Scientist: Which surface does this nanobody cover on its target, the MI domain of human nucleolar MIF4G domain-containing protein 1?

The target sequence is: DIRRNIFCTIMTSEDFLDAFEKLLKLGLKDQQEREIIHVLMDCCLQEKTYNPFYAFLASKFCEYERRFQMTFQFSIWDKFRDLENLPATNFSNLVHLVAHLLKTKSLSLSILKVVEF

The starting binder is: EVQLVESGGRLVRTGGSLRLSCAASGRTSSLYSMGWFRQAPGKEREVVAAIFWLYGITWHADFVKGRFTISRDNAKNTVYLQMNSLKPEDTAVYYCAANVGLRIRFRDVDYWGQGTQVTVSS

Structure prediction before any mutation:
Amino acid sequence: DIRRNIFCTIMTSEDFLDAFEKLLKLGLKDQQEREIIHVLMDCCLQEKTYNPFYAFLASKFCEYERRFQMTFQFSIWDKFRDLENLPATNFSNLVHLVAHLLKTKSLSLSILKVVEF
Amino acid sequence: EVQLVESGGRLVRTGGSLRLSCAASGRTSSLYSMGWFRQAPGKEREVVAAIFWLYGITWHADFVKGRFTISRDNAKNTVYLQMNSLKPEDTAVYYCAANVGLRIRFRDVDYWGQGTQVTVSS
């Protein structure tokens, strides 16, 4: 199961650079490659308290290839569209992640068009 | 707070088997992962196996795959390490580790046990 492999790689890596290198060495393509982003997002949100590790890893992927950035933007956008169904801790982690990615310019400010203030 | 108590470490012959236990007590509902580390003389502590509450995933380091199995008894808040086909290089102090977060690595462990000695003789 590719999702299991991605999960274990992330959880046992020494730091975000180690995780990034190991994830790329999996040689995933197309749909399977997008699973890296989905698992990363899920793990970040599921943490009981925000862990910046996921944000640094996400930023690293975004700077590496534009297609990863696009997958993050769509995934984050989907979460924002369904905020009312997001548990409070998941929402807090999502906000921290998005703030980090905006600060590092890994995401465009236009993603905020979905968020009502 | 969480307390971890390991048991089961002893002297065994090469090729033998041994089961380590780690009983968790206290606020165990806060835990997201548990694992086993080991430290041989003169070496850094290294992760051997881990179990993650999220998705019920278990993981084993390559150097023990096929020989060691981590498992969990939810009813007893106990994690086990079944060690088969033991080799002299498996000689080490084995530590139980537990985290409130998902990631298992030495510098991010929230709770450690005191360790249990495993010695594998020729």

Colleague: It covers a target helix bearing Phe7 and Met11, the following loop at Ser13 and Glu14, and a neighboring patch including Gln46, Lys48 and Phe53. Numbering is sequential along each chain, not by an antibody scheme. All structures and outcomes here are computed, with no experimental check.

Scientist: Take R103F with R105N, in CDR3. The binder's Arg103 hydrogen-bonds to target Ile10 and Ser13 and lies against Met11 and Phe53, while its Arg105 holds target Glu14. Is predicted affinity enhanced?

Colleague: No, diminished. The new phenylalanine only grazes target Met11, the asparagine meets Met11 and Ser13, and the binder shifts. Losing Arg103's hydrogen bonds is a likely cost, though both mutations could contribute. The start remains the working design.

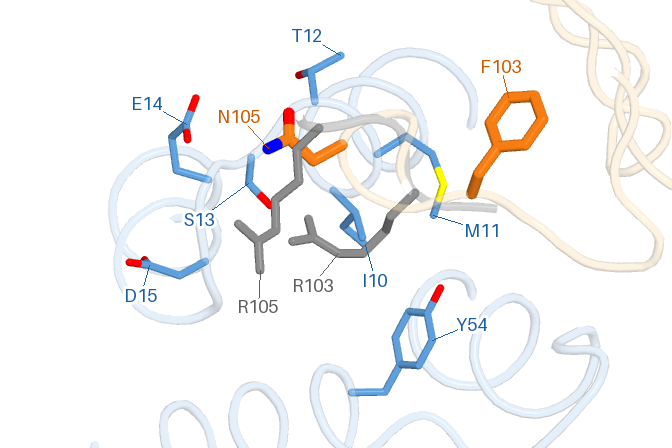
R103F and R105N near target Ile10, Met11, Ser13 and Glu14, with old side chains gray, new ones orange and target residues blue. The close-ups each come from a single predicted structure, whose polar contacts are dashed; only those that persist from model to model count as bonds in the text.

Scientist: Would you expect T58D with R103W to help engagement? Besides replacing that arginine, it changes CDR2's Thr58, whose backbone bonds to target Arg4.

Colleague: No, it should hinder engagement severely. Aspartate adds a salt bridge to target Arg4, but tryptophan scarcely reaches Met11 and the binder moves. A bulky ring probably cannot reproduce arginine's bonding.

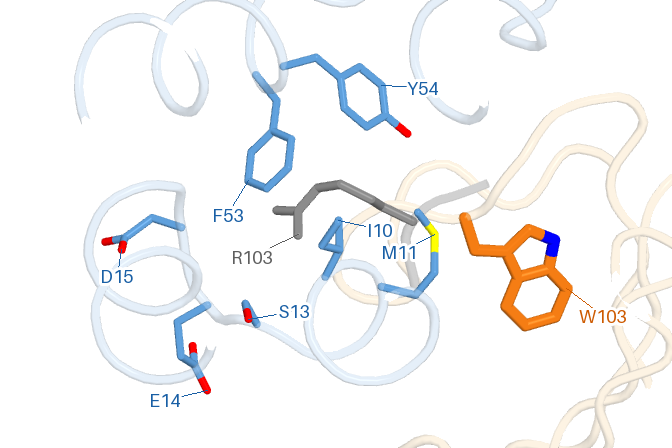
R103W beside target Ile10, Met11, Ser13 and Phe53.

Scientist: Would T58W with W59T make a stronger or weaker candidate? The binder's Trp59, beside that bond to Arg4, rests on target Cys8 and Thr12.

Colleague: Weaker, by prediction. Position 58 keeps its backbone bond, but threonine at 59 only skims the helix, and backbone bonds to target Lys48 and Met11 disappear. Threonine may be too small to cover the same surface.

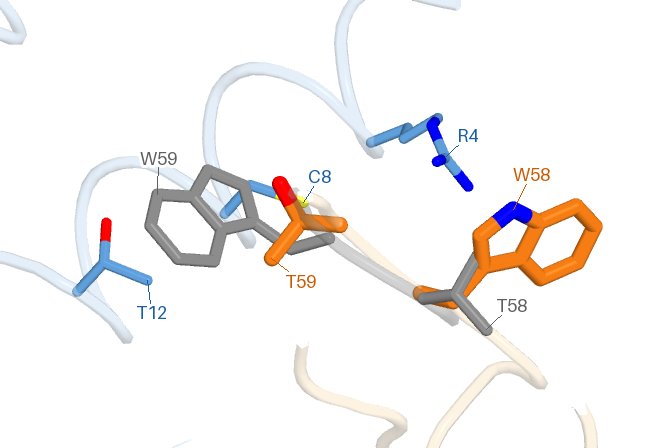
T58W and W59T near target Arg4, Cys8 and Thr12.

Scientist: The binder's Phe52, in CDR2, sits against target Phe7 and Met11, and its Gly101, in CDR3, brushes Glu47. Does F52W with G101T enhance affinity?

Colleague: Yes, predicted affinity rises, and this becomes the working design. Both new residues keep the same partners, and binder Arg103 gains a bond to target Glu14's backbone, though CDR2 loses contacts with target Gln46 and Asp42. The larger ring may cover the hydrophobic patch better, but neither mutation appears alone.

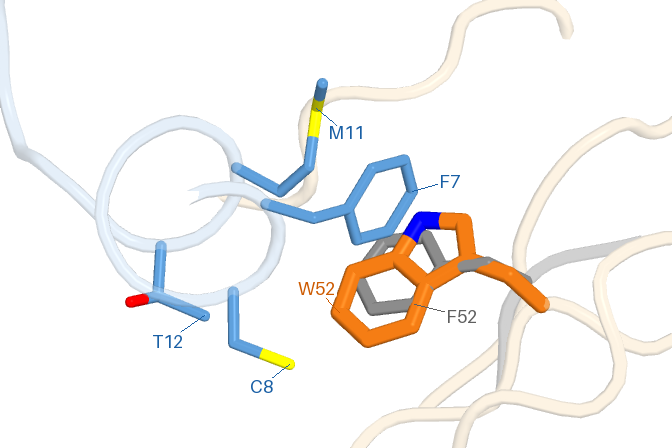
F52W beside target Phe7, Cys8, Met11 and Thr12.

Scientist: CDR1's Tyr32 bonds to target Gln46's backbone and leans on Glu47 and Lys48, while binder Thr101 grazes Glu47. Should Y32D with T101K help?

Colleague: No, modelled engagement seems unaffected, so neither is kept. Aspartate forms a salt bridge with target Lys48 but sits near the negative Glu47, effects that may cancel. The new lysine hardly touches Glu47.

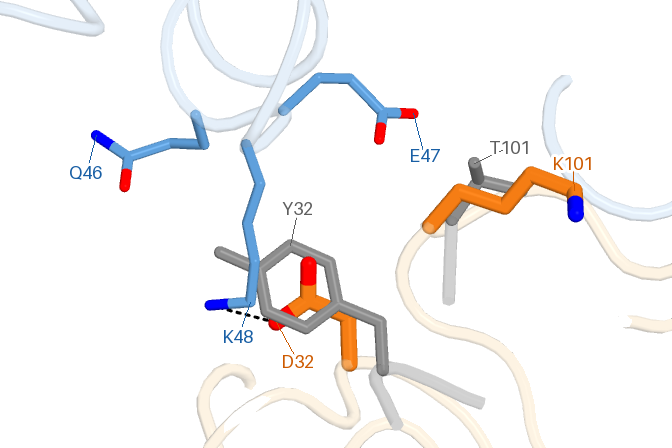
Y32D and T101K near target Gln46, Glu47 and Lys48.

Scientist: Is I104F with F106R stronger or weaker? In CDR3, Ile104 bonds backbone to backbone with target Met11, and Phe106 has no consistent partner.

Colleague: Slightly stronger, the prediction suggests, and both join the working design. The backbone bond persists, and the arginine finds no steady partner here, so the contacts do not explain the gain.

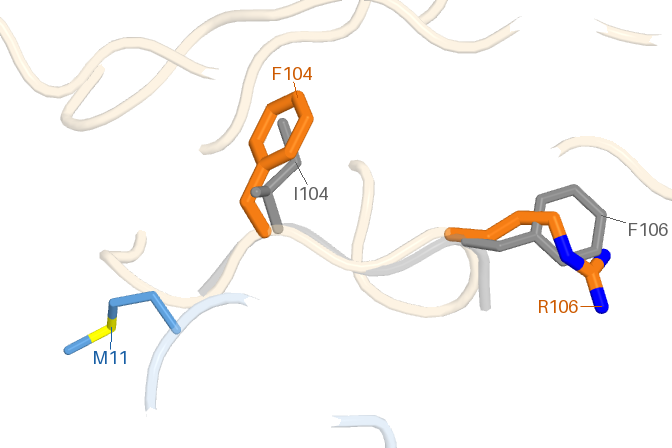
I104F and F106R with target Met11.

Scientist: Does Y32S with V100E improve affinity? Binder Tyr32 contacts target Gln46 and Lys48, and CDR3's Val100 just reaches that lysine.

Colleague: No, predicted affinity is comparable, and the working design stands. Both new residues only brush target Lys48, but the backbones of binder Ser30 and Leu31 bond to it, perhaps compensating for the tyrosine.

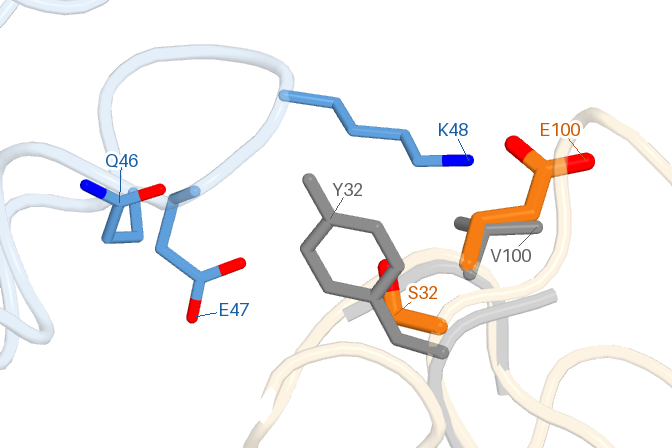
Y32S and V100E near target Gln46, Glu47 and Lys48.

Scientist: Binder Phe104 has the backbone bond to target Met11, and CDR3's Arg107 forms a salt bridge with target Glu14. Would F104D with R107K help?

Colleague: No, it is expected to hinder engagement badly. The binder repositions, aspartate's backbone bonds to target Glu14 instead, and lysine only grazes target Asn51. A negative charge may be unwelcome near the target's Glu14 and Asp15, although the mutations cannot be separated.

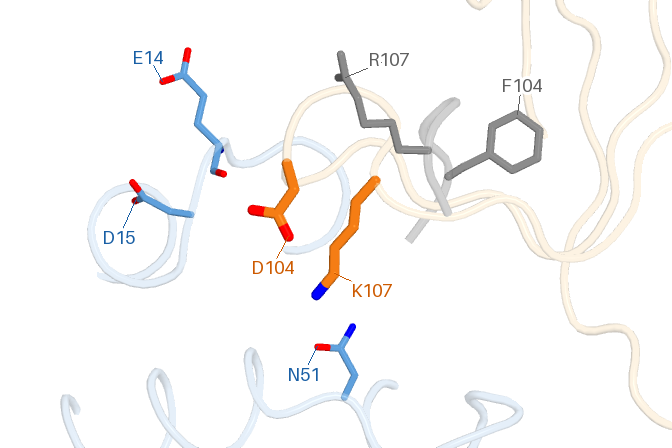
F104D and R107K near target Glu14, Asp15 and Asn51, with the old binder laid onto the new pose.

Scientist: Would Y32E with F104I be stronger or weaker? It replaces the tyrosine touching target Gln46 and Lys48 and reverts the residue bonded to Met11.

Colleague: Neither; it is predicted to be equivalent and is not kept. Glutamate pairs with target Lys48, possibly offsetting the lost Gln46 bond, and isoleucine preserves the backbone bond.

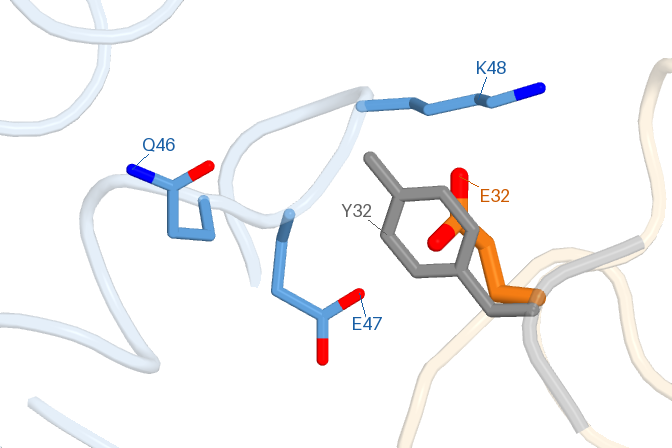
Y32E beside target Gln46, Glu47 and Lys48.

Scientist: Binder Trp52 covers target Phe7 and Met11, and CDR2's Tyr55 also meets Phe7. Does W52T with Y55V enhance affinity?

Colleague: No, predicted affinity is greatly diminished. The binder cannot be placed reliably, so there are no new contacts to read. Removing both rings plausibly leaves too little to cover target Phe7.

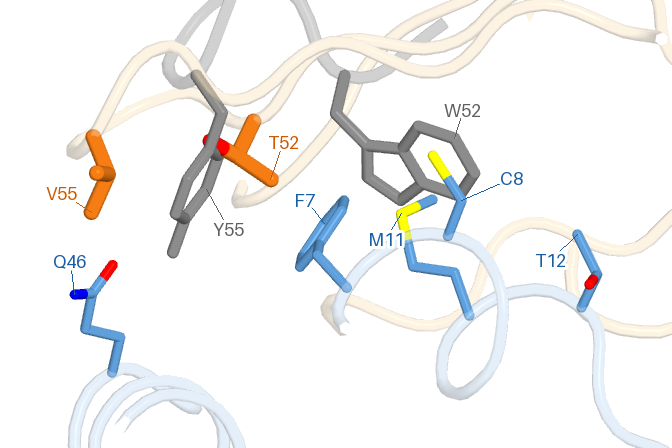
W52T and Y55V near target Phe7, Met11 and Gln46.

Scientist: Would you expect W52Y with R103N to help? Binder Trp52 lies on that hydrophobic patch, and its Arg103 bonds to the backbone of target Ile10, Ser13 and Glu14.

Colleague: No, modelled engagement suffers heavily, again without a trustworthy placement. Asparagine is probably too short for arginine's bonds, and the tyrosine may add to the loss.

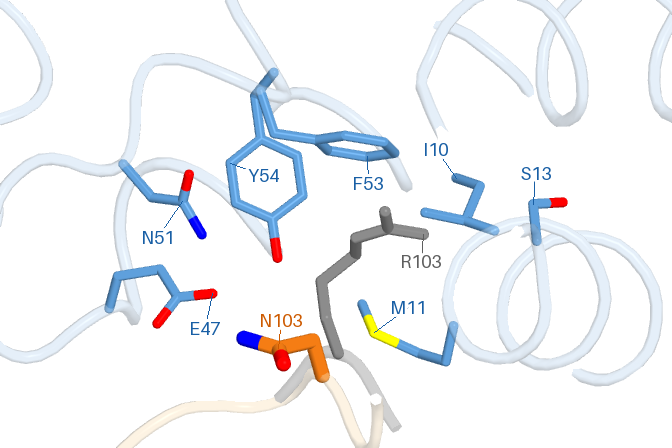
R103N near target Ile10, Met11, Ser13 and Phe53.

Scientist: Is W52Y with T101N stronger or weaker? It alters the same ring over target Phe7 and Met11, plus the threonine brushing Glu47.

Colleague: Much weaker, by prediction. Tyrosine still meets target Phe7 and Met11, and asparagine makes only glancing contacts, but binder Tyr32 lets go of target Gln46 and Lys48. Since phenylalanine and tryptophan both serve at 52, the hydroxyl may suit this patch poorly, though T101N could be responsible.

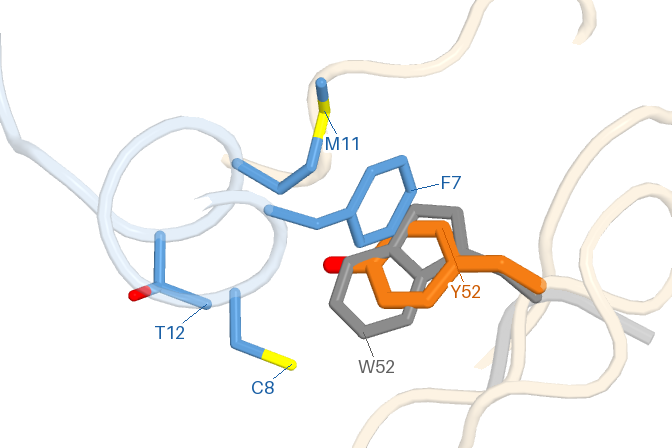
W52Y beside target Phe7, Cys8, Met11 and Thr12.

Scientist: Does R103K with R105G enhance affinity? Binder Arg103 holds the target backbone around Ser13, and its Arg105 has a hydrogen bond and salt bridge to target Glu14.

Colleague: No, computed affinity is comparable, so the working design stays. Lysine bonds to the backbone of target Ile10, Met11 and Ser13, and glycine's backbone bonds to Met11. Carbonyls exposed at a helix's end attract positive hydrogen-bond donors, which may explain why lysine can stand in.

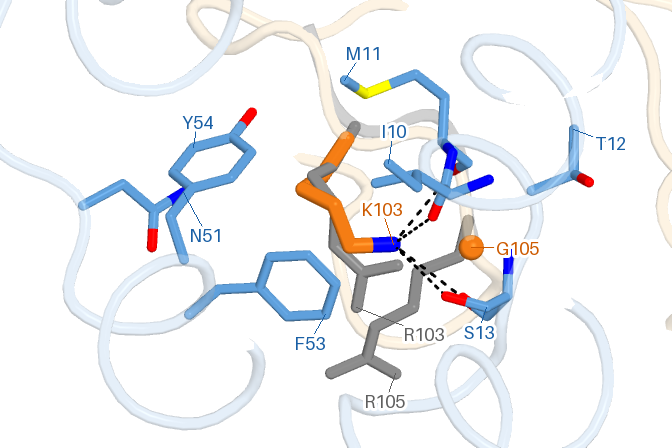
R103K and R105G near target Ile10, Met11, Ser13 and Phe53.

Scientist: Should S30D with R103Y help? CDR1's Ser30 lightly touches target Lys48, and binder Arg103 caps that helix end.

Colleague: No, it is predicted to hinder engagement. Aspartate stays marginal, while tyrosine contacts target Asn51 and Phe53 without arginine's backbone bonds. Leaving the helix end uncapped is the likely cost.

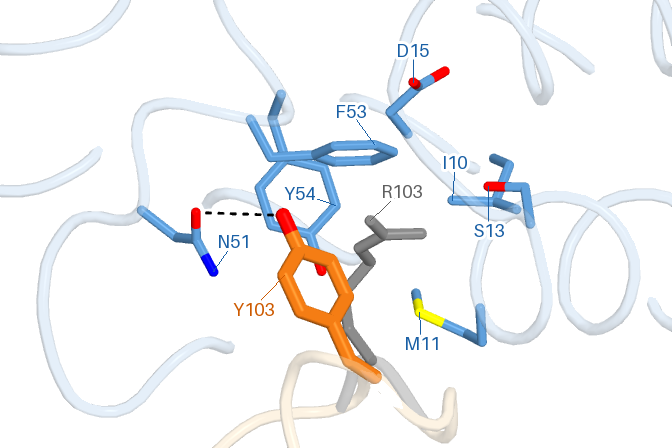
R103Y beside target Met11, Ser13, Asn51 and Phe53.

Scientist: Would Y32Q with R107N be stronger or weaker? The tyrosine contacts target Gln46 and Lys48, and the arginine pairs with Glu14.

Colleague: Neither; the prediction is about level, and both are left behind. Glutamine bonds to target Lys48's backbone, while asparagine has no lasting contact. That salt bridge seems dispensable, though new CDR2 contacts may compensate.

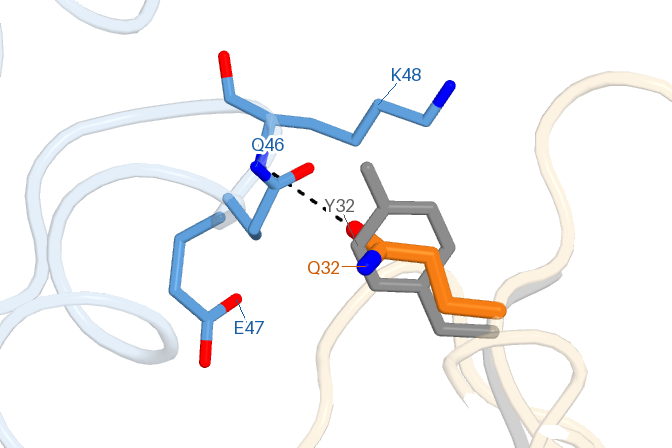
Y32Q beside target Gln46, Glu47 and Lys48.

Scientist: CDR2's Gly56 grazes target Arg4, and binder Phe104 bonds to target Met11. Does G56M with F104M enhance affinity?

Colleague: No, predicted affinity is comparable, and neither is adopted. Methionine at 56 finds no steady partner, and the one at 104 keeps the bond, presumably because it needs only backbone atoms.

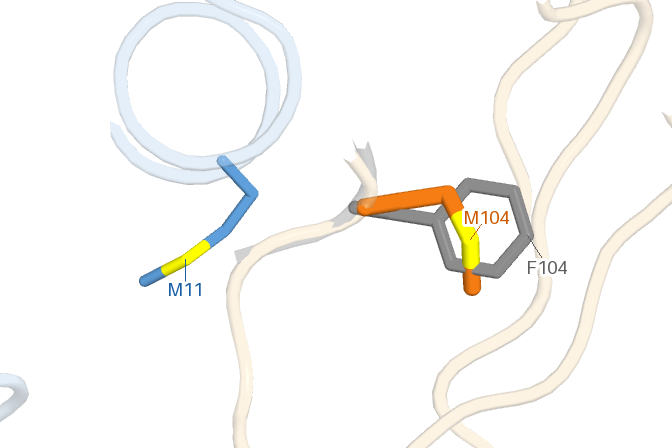
F104M beside target Met11.

Scientist: Would you expect T58I with R105G to help? Binder Thr58 now only brushes target Arg4 and Cys8, while its Arg105 holds target Glu14.

Colleague: Yes, it is predicted to help, and both are kept. Isoleucine's backbone bonds to target Arg4 and glycine's to Met11, while binder Leu102 gains contact with target Phe7. Glycine may let CDR3 settle against the helix, but it brings no net gain alongside R103K, so the credit stays with the pair.

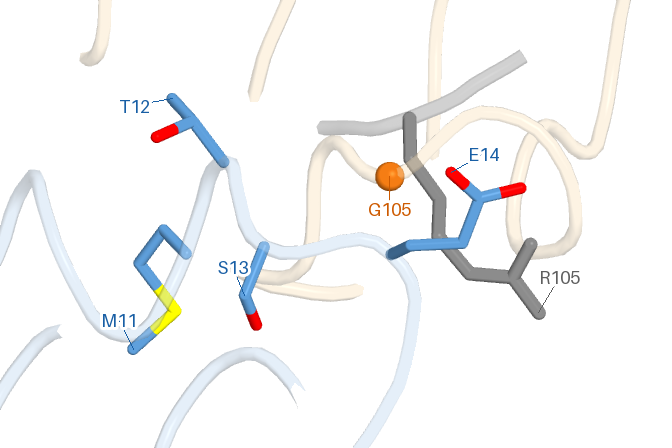
R105G near target Met11, Thr12, Ser13 and Glu14.

Scientist: Which design is best overall?

Colleague: That one, carrying F52W, T58I, G101T, I104F, R105G and F106R. It is predicted to bind far better than the start, with a confidently modelled interface in which binder Arg106 now pairs with target Glu14.

Its sequence is: EVQLVESGGRLVRTGGSLRLSCAASGRTSSLYSMGWFRQAPGKEREVVAAIWWLYGIIWHADFVKGRFTISRDNAKNTVYLQMNSLKPEDTAVYYCAANVTLRFGRRDVDYWGQGTQVTVSS

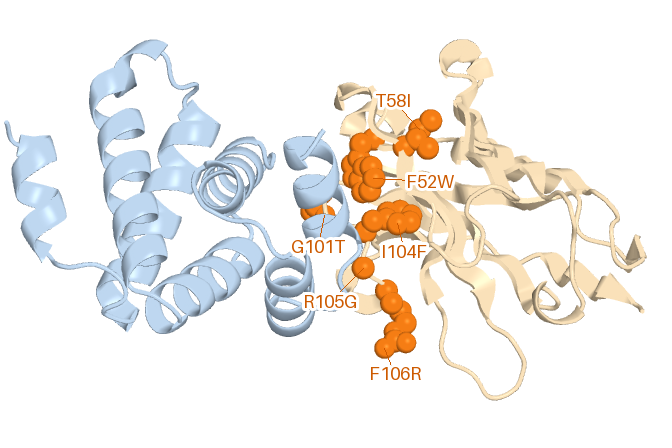
The final complex, with the target pale blue, the binder pale orange and side chains that differ from the start as orange spheres.

Scientist: So what does this target want from a binder?

Colleague: The predictions favor hydrophobic cover for the target helix around Phe7 and Met11, supplied by the binder's Trp52, Tyr55, Ile57, Trp59 and Leu102. At the helix end they favor a long, positive donor at binder position 103, arginine or lysine. Beside it, a hydrophobic residue at 104 and glycine at 105 offer backbone bonds to target Met11. Binder position 32 accepts various polar residues near target Lys48 without clear gain.

They disfavor aromatics or asparagine at binder position 103, aspartate at 104, tyrosine at 52, and small replacements for the CDR2 rings. Because the mutations all come in pairs, each of these preferences remains an inference.